Scientist: An arginine sits on a helix in the middle of this site, between an acidic, partly hydrophobic patch and a tyrosine. The target is an archaeal polymerase beta nucleotidyltransferase domain-containing protein, and the binder is a nanobody, numbered sequentially along its chain.

Target: MTDAFDADIDKVTGRIRDEIPGIVSVYLFGSIAKGTYDENSDYDIAVIVNELPEDDIGKISNIRYSLLDQLKRPLDIVILALSDLEHPSPLLYEIYHSRKLIYGQDILTTFKNVIADMKPVTVDGATVGYYVGY

Starting nanobody: QVQLQESGGGLVQAGGSLRLSCAASGTISIIAYMGWYRQAPGKEREFVAAIFSSGRIKYADSVKGRFTISRDNAKNTVYLQMNSLKPEDTAVYYCAVDTREANTRIYRQYWGQGTQVTVSS

Predicted structure:
Amino acid sequence: MTDAFDADIDKVTGRIRDEIPGIVSVYLFGSIAKGTYDENSDYDIAVIVNELPEDDIGKISNIRYSLLDQLKRPLDIVILALSDLEHPSPLLYEIYHSRKLIYGQDILTTFKNVIADMKPVTVDGATVGYYVGY
Amino acid sequence: QVQLQESGGGLVQAGGSLRLSCAASGTISIIAYMGWYRQAPGKEREFVAAIFSSGRIKYADSVKGRFTISRDNAKNTVYLQMNSLKPEDTAVYYCAVDTREANTRIYRQYWGQGTQVTVSS
Repeated sequence: MTDAFDADIDKVTGRIRDEIPGIVSVYLFGSIAKGTYDENSDYDIAVIVNELPEDDIGKISNIRYSLLDQLKRPLDIVILALSDLEHPSPLLYEIYHSRKLIYGQDILTTFKNVIADMKPVTVDGATVGYYVGY
Repeated sequence: QVQLQESGGGLVQAGGSLRLSCAASGTISIIAYMGWYRQAPGKEREFVAAIFSSGRIKYADSVKGRFTISRDNAKNTVYLQMNSLKPEDTAVYYCAVDTREANTRIYRQYWGQGTQVTVSS
């Protein structure tokens, strides 16, 4: 992760911490976290919370306002509660395998077994779906 | 996925008016925020106006009293009424829309391709 990304990530994390209550973890994930990014890649941020906040739409809007014209790339945010981590999903699989911990504890390590039976379906090196084994 | 179609730009004399429109279309999404930004040649993109799903509105100081943002929820369309236009309002105007995916709480930001506004002195 370059110094330019570090500065933007610090700004984003600070505003998330100011706005969102009950944060357990903040992760960077996706192409920037994996180092497979290009000029069109967004910041992908996962915020893990104890409970989903009331008025999450308003809170995300406030974060975006405070960051107007301050980031070099678009910002995508996902908010997950601890209860969301108890069930396998393509999103959880992606976050788990590409994550870099930015703030808080690495809570996803305690949910490794949730995604353990998921198997990606790939075509030409790209994941197009998931199979849950039997 | 959301697609944005901007319209209403053009050439106008100083003191004139223009109305920009941005229609959002796509699959299942909740639109949390719709806004306008602009970028003049050689300058950084700057915030112009936004309307939240709550109905709250914010304007940049440079356009307050001259520009009015509004929204038609049935059409997922945001409008920017620009009155008393000045040469310094000349820029490409971009629509930006924040959506929330209902099932995953993913908040994505989409941008239009821009519409040129030119204000002659």

Colleague: That arginine is the target's Arg64. All the structures and effects here are model predictions, untested by experiment.

Scientist: Take the nanobody's Arg105 to Ala with Tyr107 to Glu, both in CDR3. Arg105 touches the target's Leu52, forms a salt bridge with Asp56 and pairs backbones with Ile79. Tyr107 hydrogen-bonds to the target's Asp56, lies against Ile57, Ile60 and Ile77, and bonds through its backbone to Arg64 and Ile77. What happens?

Colleague: Predicted affinity decreases, and the variant has no reliable placement. Losing a salt bridge while putting an acid near Asp56 and the isoleucines probably suits neither charge nor packing.

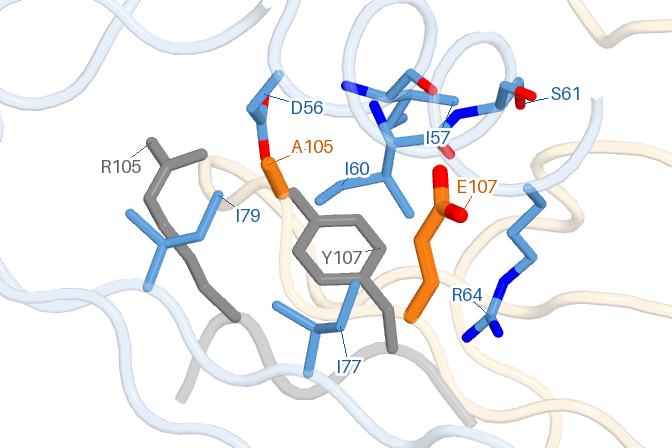
Tyr107 to Glu and Arg105 to Ala on the earlier pose near target Asp56, Ile60 and Ile79, with old side chains gray, new ones orange and target residues blue. These views use one predicted model apiece and draw its polar contacts as dashes; a bond that most other predictions lack is treated as absent in the text.

Scientist: What about Arg105 to Ala with Asp98 to Phe? Asp98, also in CDR3, forms a salt bridge with the target's Arg64.

Colleague: A predicted loss, with the pose uncertain. Two charge pairs are removed together, so either could account for it.

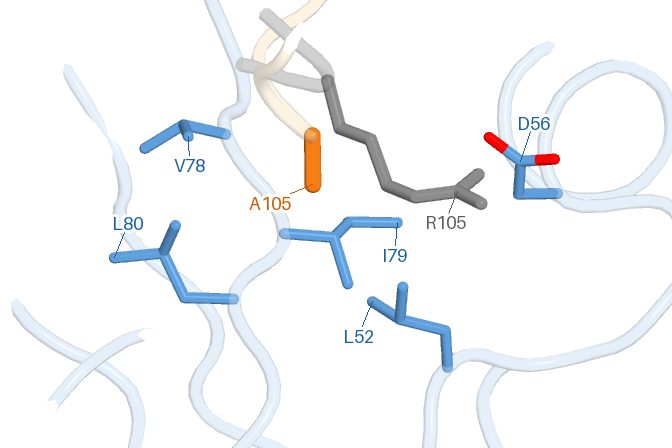
Arg105 to Ala on the earlier pose, near target Leu52, Asp56 and Ile79.

Scientist: Suppose we combine Tyr33 to Arg, in CDR1, with Tyr107 to Val. Tyr33 only grazes the target's Leu68, while Tyr107 reaches Asp56 and the isoleucines.

Colleague: Predicted affinity falls, and no clear pose emerges. Valine is hydrophobic but short, with no hydroxyl for Asp56. The new arginine might also repel the target's Arg64.

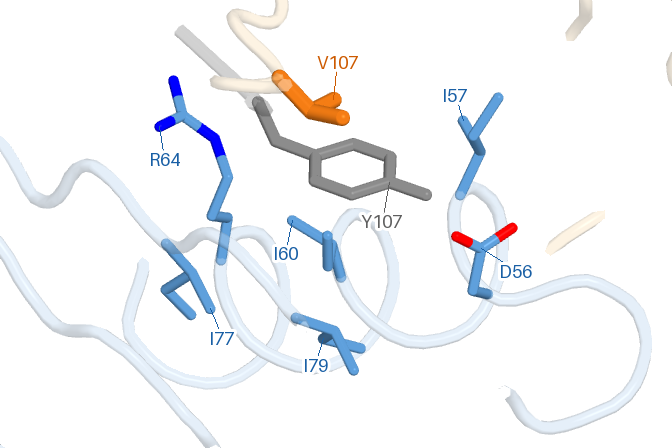
Tyr107 to Val beside target Asp56, Ile60 and Ile77.

Scientist: And Ile30 to His with Asp98 to Ser? Ile30, in CDR1, brushes the target's Ile57, and Asp98 pairs with Arg64.

Colleague: The prediction is a loss, without a dependable pose. Serine cannot supply the negative charge, which seems the likelier cost, though histidine may contribute.

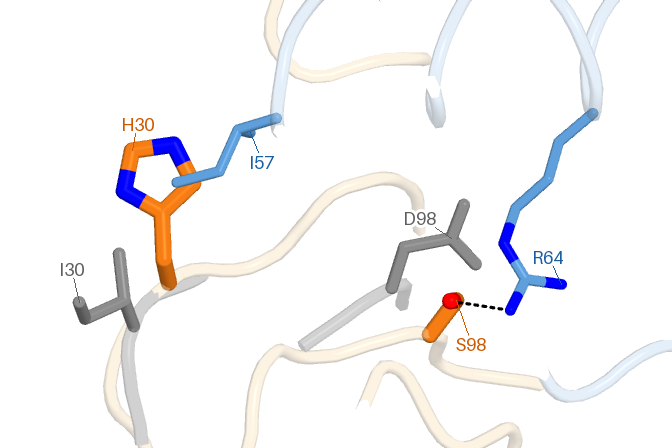
Asp98 to Ser and Ile30 to His near target Arg64 and Ile57.

Scientist: How about Thr104 to Ala and Tyr107 to Ala? Thr104, in CDR3, lightly touches the target's Val78, Ile79, Leu80 and Leu91, and Tyr107 sits among the isoleucines.

Colleague: Predicted affinity decreases, and the placement is unresolved. Removing the ring presumably leaves a gap against Ile60 and Ile77. The threonine's share is unknown.

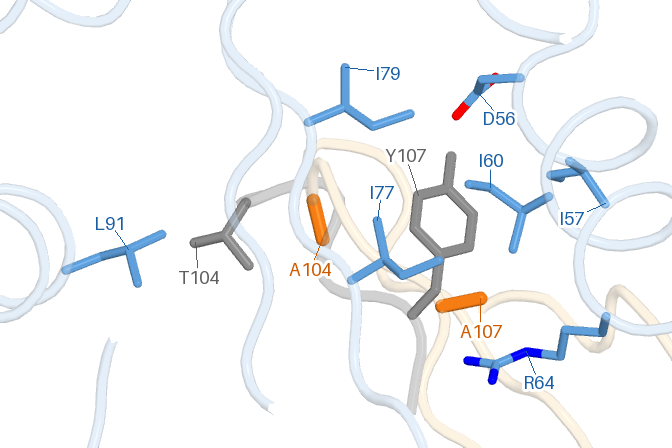
Tyr107 to Ala and Thr104 to Ala on the earlier pose, near target Ile60, Ile77 and Leu91.

Scientist: Consider the nanobody's Ala32 to Ile and Ile57 to Thr. Ala32, in CDR1, just reaches the target's Ile57 and Ser61. The nanobody's own Ile57, in CDR2, makes no lasting contact.

Colleague: That brings a large predicted gain, and both mutations enter the baseline. Ile32 rests against the target's Ser61, and Thr57 grazes Tyr65. The nanobody's Lys58 gains a salt bridge with Asp69 and a hydrogen bond to Tyr65's backbone. Its Arg105 adds packing against Asp56, while Tyr107 loses touch with the target's Ile57. Isoleucine may fill space beside the helix, but the credit belongs to the pair.

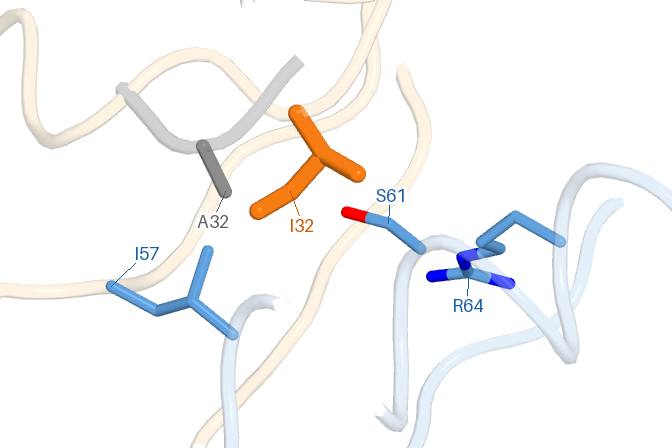
Ala32 to Ile beside target Ile57, Ser61 and Arg64.

Scientist: From that baseline, what do Ile32 to Thr and Tyr107 to Phe do? Ile32 contacts the target's Ser61, and Tyr107's hydroxyl bonds to Asp56.

Colleague: Predicted affinity drops sharply, leaving no trustworthy pose. Phenylalanine keeps the ring but loses that bond, and threonine offers less hydrophobic bulk. Either could matter.

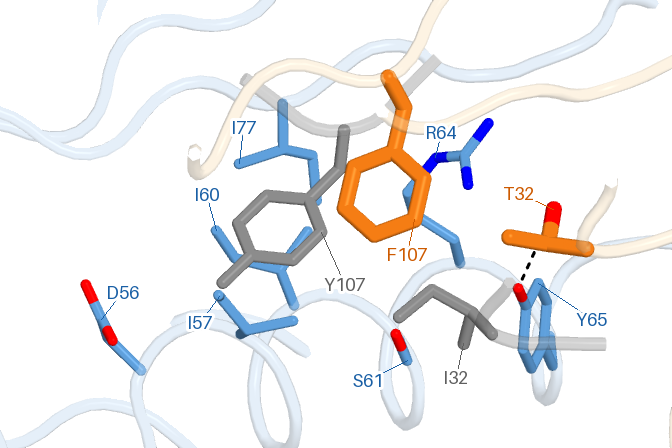
Tyr107 to Phe and Ile32 to Thr near target Asp56, Ile60 and Ser61.

Scientist: What of Tyr33 to Lys with Arg100 to Pro? Tyr33 now lies against the target's Arg64 and Leu68. Arg100, in CDR3, forms a salt bridge with Asp56 and touches the target's Ile57.

Colleague: A large predicted loss, and the binding geometry is unclear. Proline removes the charge and could distort the loop, while lysine may bring positive charge too near Arg64.

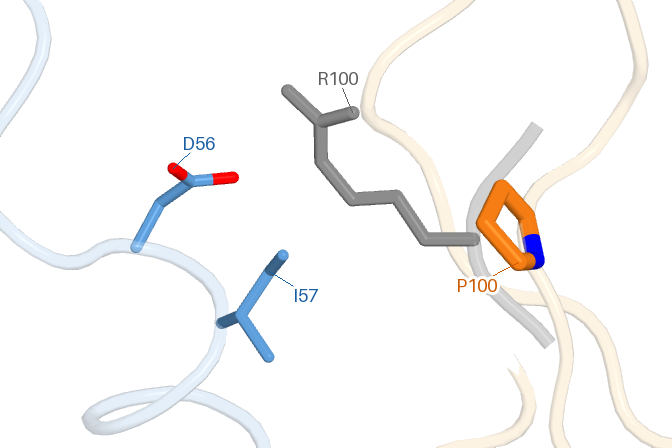
Arg100 to Pro on the earlier pose, beside target Asp56 and Ile57.

Scientist: Say Ile32 goes back to Ala, along with Tyr33 to Val. Between them they cover the target's Ser61, Arg64 and Leu68.

Colleague: Predicted affinity decreases steeply, with no settled pose. Shrinking both neighbors may leave the helix poorly covered, but this doesn't isolate the value of Ile32.

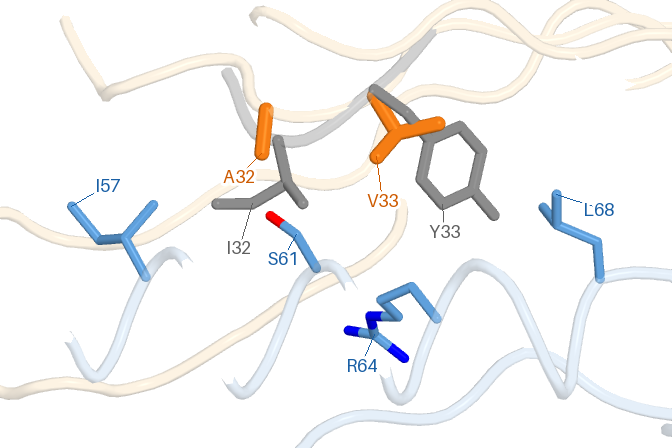
Ile32 to Ala and Tyr33 to Val on the earlier pose, near target Ser61, Arg64 and Leu68.

Scientist: And Ile32 to Asp with Arg100 to Lys? The first meets the target's Ser61, the second Asp56 and Ile57.

Colleague: The predicted loss is large, and the pose is doubtful. Lysine keeps the charge but lacks arginine's broad hydrogen-bonding group. Aspartate may be costly to bury where isoleucine sat.

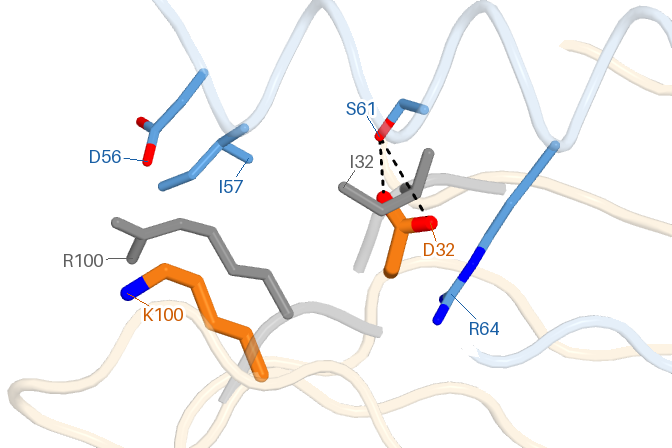
Ile32 to Asp and Arg100 to Lys near target Ser61, Asp56 and Ile57.

Scientist: In CDR2, take Phe52 to Gln and Lys58 to His. Phe52 covers the target's Ser61, Arg64, Tyr65 and Leu68. Lys58 runs along Tyr65 and Leu68, bonding to Tyr65's backbone and pairing with Asp69.

Colleague: Predicted affinity falls a long way, and the complex is poorly defined. Glutamine probably cannot replace the ring's packing, and histidine is shorter than lysine and mostly uncharged.

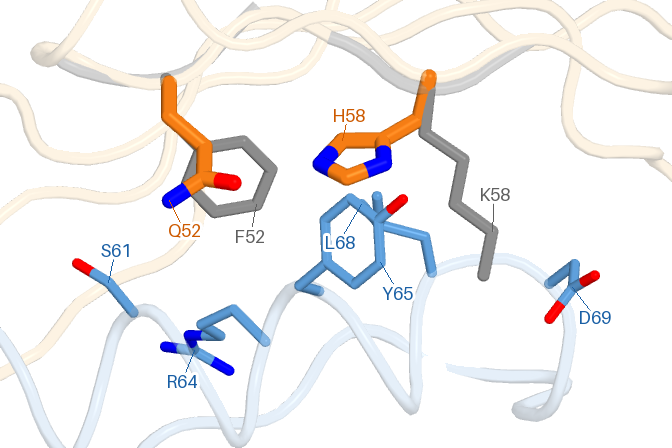
Phe52 to Gln and Lys58 to His on the earlier pose, near target Tyr65, Leu68 and Asp69.

Scientist: How do Tyr33 to Asn and Thr99 to Ile fare? Tyr33 contacts the target's Arg64 and Leu68, while Thr99, in CDR3, has no consistent partner.

Colleague: Predicted affinity increases, and both join the baseline. Asn33 only skims those two residues, Ile99 still has no steady contact, and the nanobody's Tyr107 now also touches the target's Ile79. The contacts don't readily explain the gain, though a change in loop shape might. The ring at position 33 is evidently dispensable in this combination.

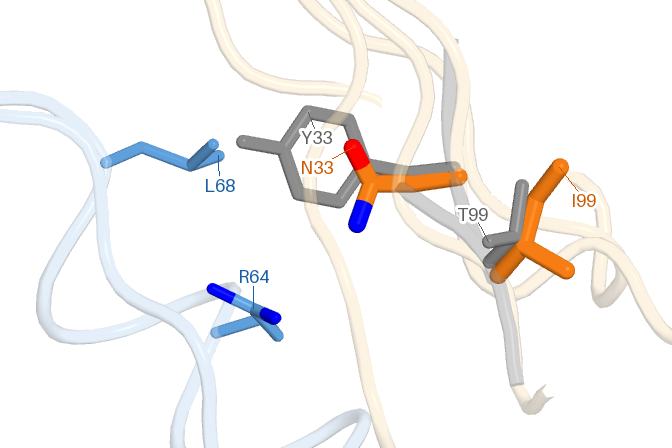
Tyr33 to Asn and Thr99 to Ile, with target Arg64 and Leu68.

Scientist: On that baseline, what about Thr57 to Gln with Tyr107 to Trp? Thr57 brushes the target's Tyr65, and Tyr107 bonds to Asp56 amid Ile60, Ile77 and Ile79.

Colleague: A large predicted loss, with a shifted pose. Trp107 lies against the target's Leu91 instead, and Gln57 has no stable contact. The nanobody's Arg105 picks up Asp84, while its Arg100 and Trp111 lose the target's Ile57 and Pro74, respectively. Tryptophan may be too bulky for the tyrosine's place.

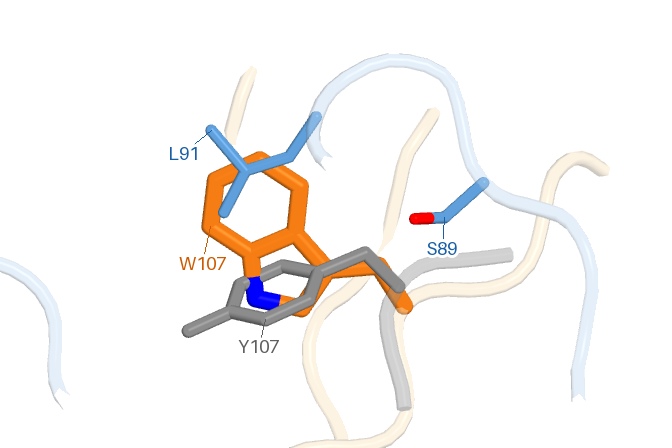
Tyr107 to Trp near target Ser89 and Leu91, with the old binder laid onto the new pose.

Scientist: And Arg56 to Phe with Tyr107 to His? The nanobody's Arg56, in CDR2, lies against the target's Tyr65, and Tyr107 spans Asp56 and the isoleucines.

Colleague: Predicted affinity decreases greatly. The pose moves, neither new residue holds a contact, and the nanobody's Lys58 loses its salt bridge with Asp69. Histidine is perhaps too short and polar to substitute for tyrosine, though Phe56 may share the blame.

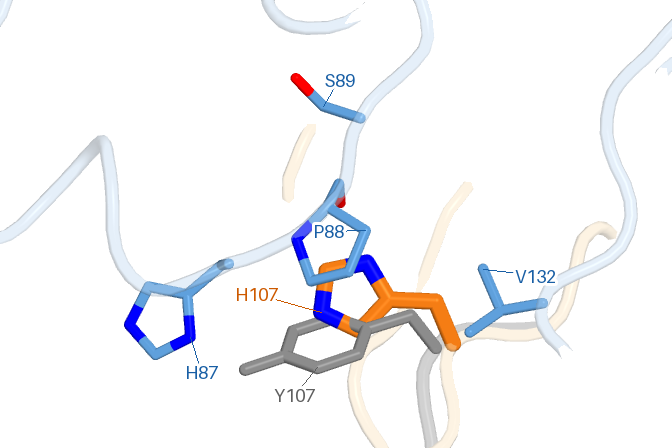
Tyr107 to His with target His87, Pro88, Ser89 and Val132, the old binder laid onto the new pose.

Scientist: What follows from Phe52 to Tyr and Arg100 to Leu? Phe52 covers the target's helix from Ser61 to Leu68, and Arg100 pairs with Asp56.

Colleague: The predicted loss is severe, with no convincing placement. Leucine gives up the salt bridge, and the added hydroxyl might crowd the helix.

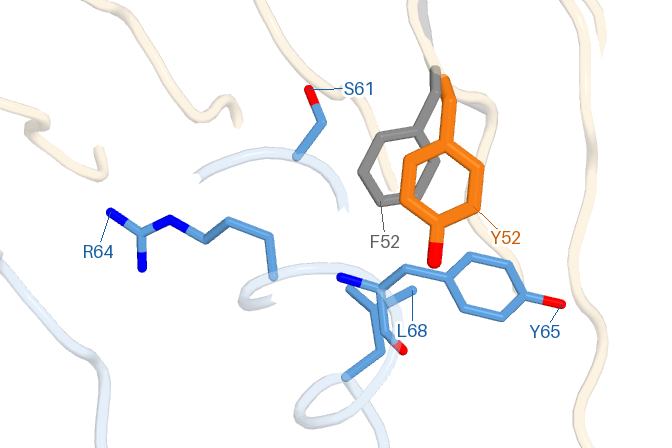
Phe52 to Tyr on the earlier pose, beside target Ser61, Arg64, Tyr65 and Leu68.

Scientist: Take Ile28 to Leu with Gln109 to Met. Ile28, in CDR1, has no regular contact. Gln109, in CDR3, touches the target's Pro74, bonds to Leu75's backbone and uses its own backbone to bond to Asp76.

Colleague: Predicted affinity is essentially unchanged, so the baseline stays. Leu28 also lacks a partner, and Met109 keeps only the backbone bond. The nanobody's Tyr107 gains packing against Asp56, while its Tyr37, Ala50 and Lys58 lose contacts with Leu68. The glutamine side chain appears replaceable, perhaps because the backbone does much of the work.

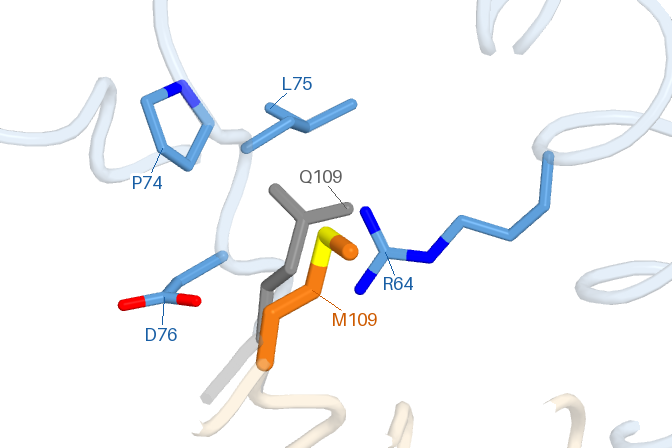
Gln109 to Met near target Pro74, Leu75 and Asp76.

Scientist: And Ile30 to Leu with Asp98 to Thr? Ile30 now rests against the target's Ile57, and Asp98 still pairs with Arg64.

Colleague: A large predicted loss, and the pose cannot be trusted. Every Asp98 replacement removes the charge and accompanies a loss, which suggests the salt bridge matters, although none is made alone.

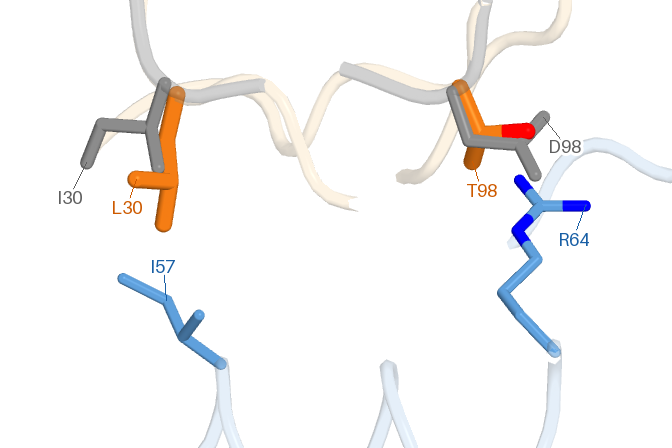
Asp98 to Thr and Ile30 to Leu on the earlier pose, near target Arg64 and Ile57.

Scientist: Which design comes out best overall?

Colleague: The baseline carrying Ala32 to Ile, Tyr33 to Asn, Ile57 to Thr and Thr99 to Ile. It shows a large predicted gain over the start, with a confidently modelled interface.

Final nanobody: QVQLQESGGGLVQAGGSLRLSCAASGTISIIINMGWYRQAPGKEREFVAAIFSSGRTKYADSVKGRFTISRDNAKNTVYLQMNSLKPEDTAVYYCAVDIREANTRIYRQYWGQGTQVTVSS

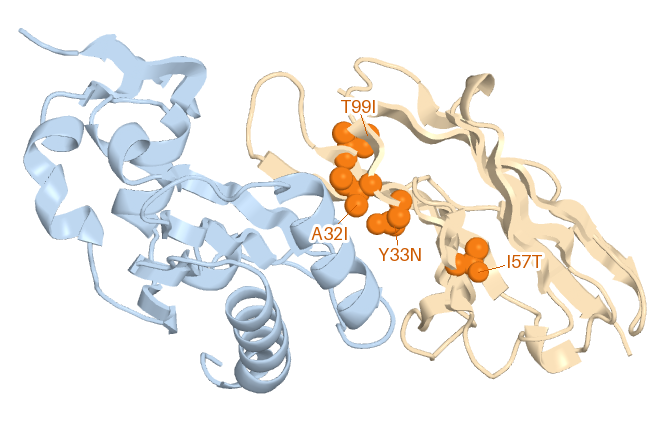
The final complex, target pale blue and nanobody pale orange, with side chains that differ from the start as orange spheres.

Scientist: So what does this target want from a binder?

Colleague: The predictions favor a CDR3 that follows the target's strand, pairing backbones through Arg105 and Tyr107, with Ile106 against the target's Val78 and Leu91. Position 107 seems to need tyrosine, its ring among the isoleucines and its hydroxyl on Asp56. Charges should be complementary: the nanobody's Asp98 to Arg64, Arg100 to Asp56, Arg108 to Asp76 and Lys58 to Asp69. Along the helix, they favor hydrophobic cover from the nanobody's Ile30, Ile32, Phe47 and Phe52.

Positions 28 and 109 show some latitude, and position 33 accepts a small neutral amide alongside Ile99. Since every variant carries two mutations, individual preferences remain inferences. The predictions argue against replacing Tyr107, even with another aromatic, removing the charges at 98, 100 or 105, shrinking Ile32, or placing a positive side chain at 33 beside the target's Arg64.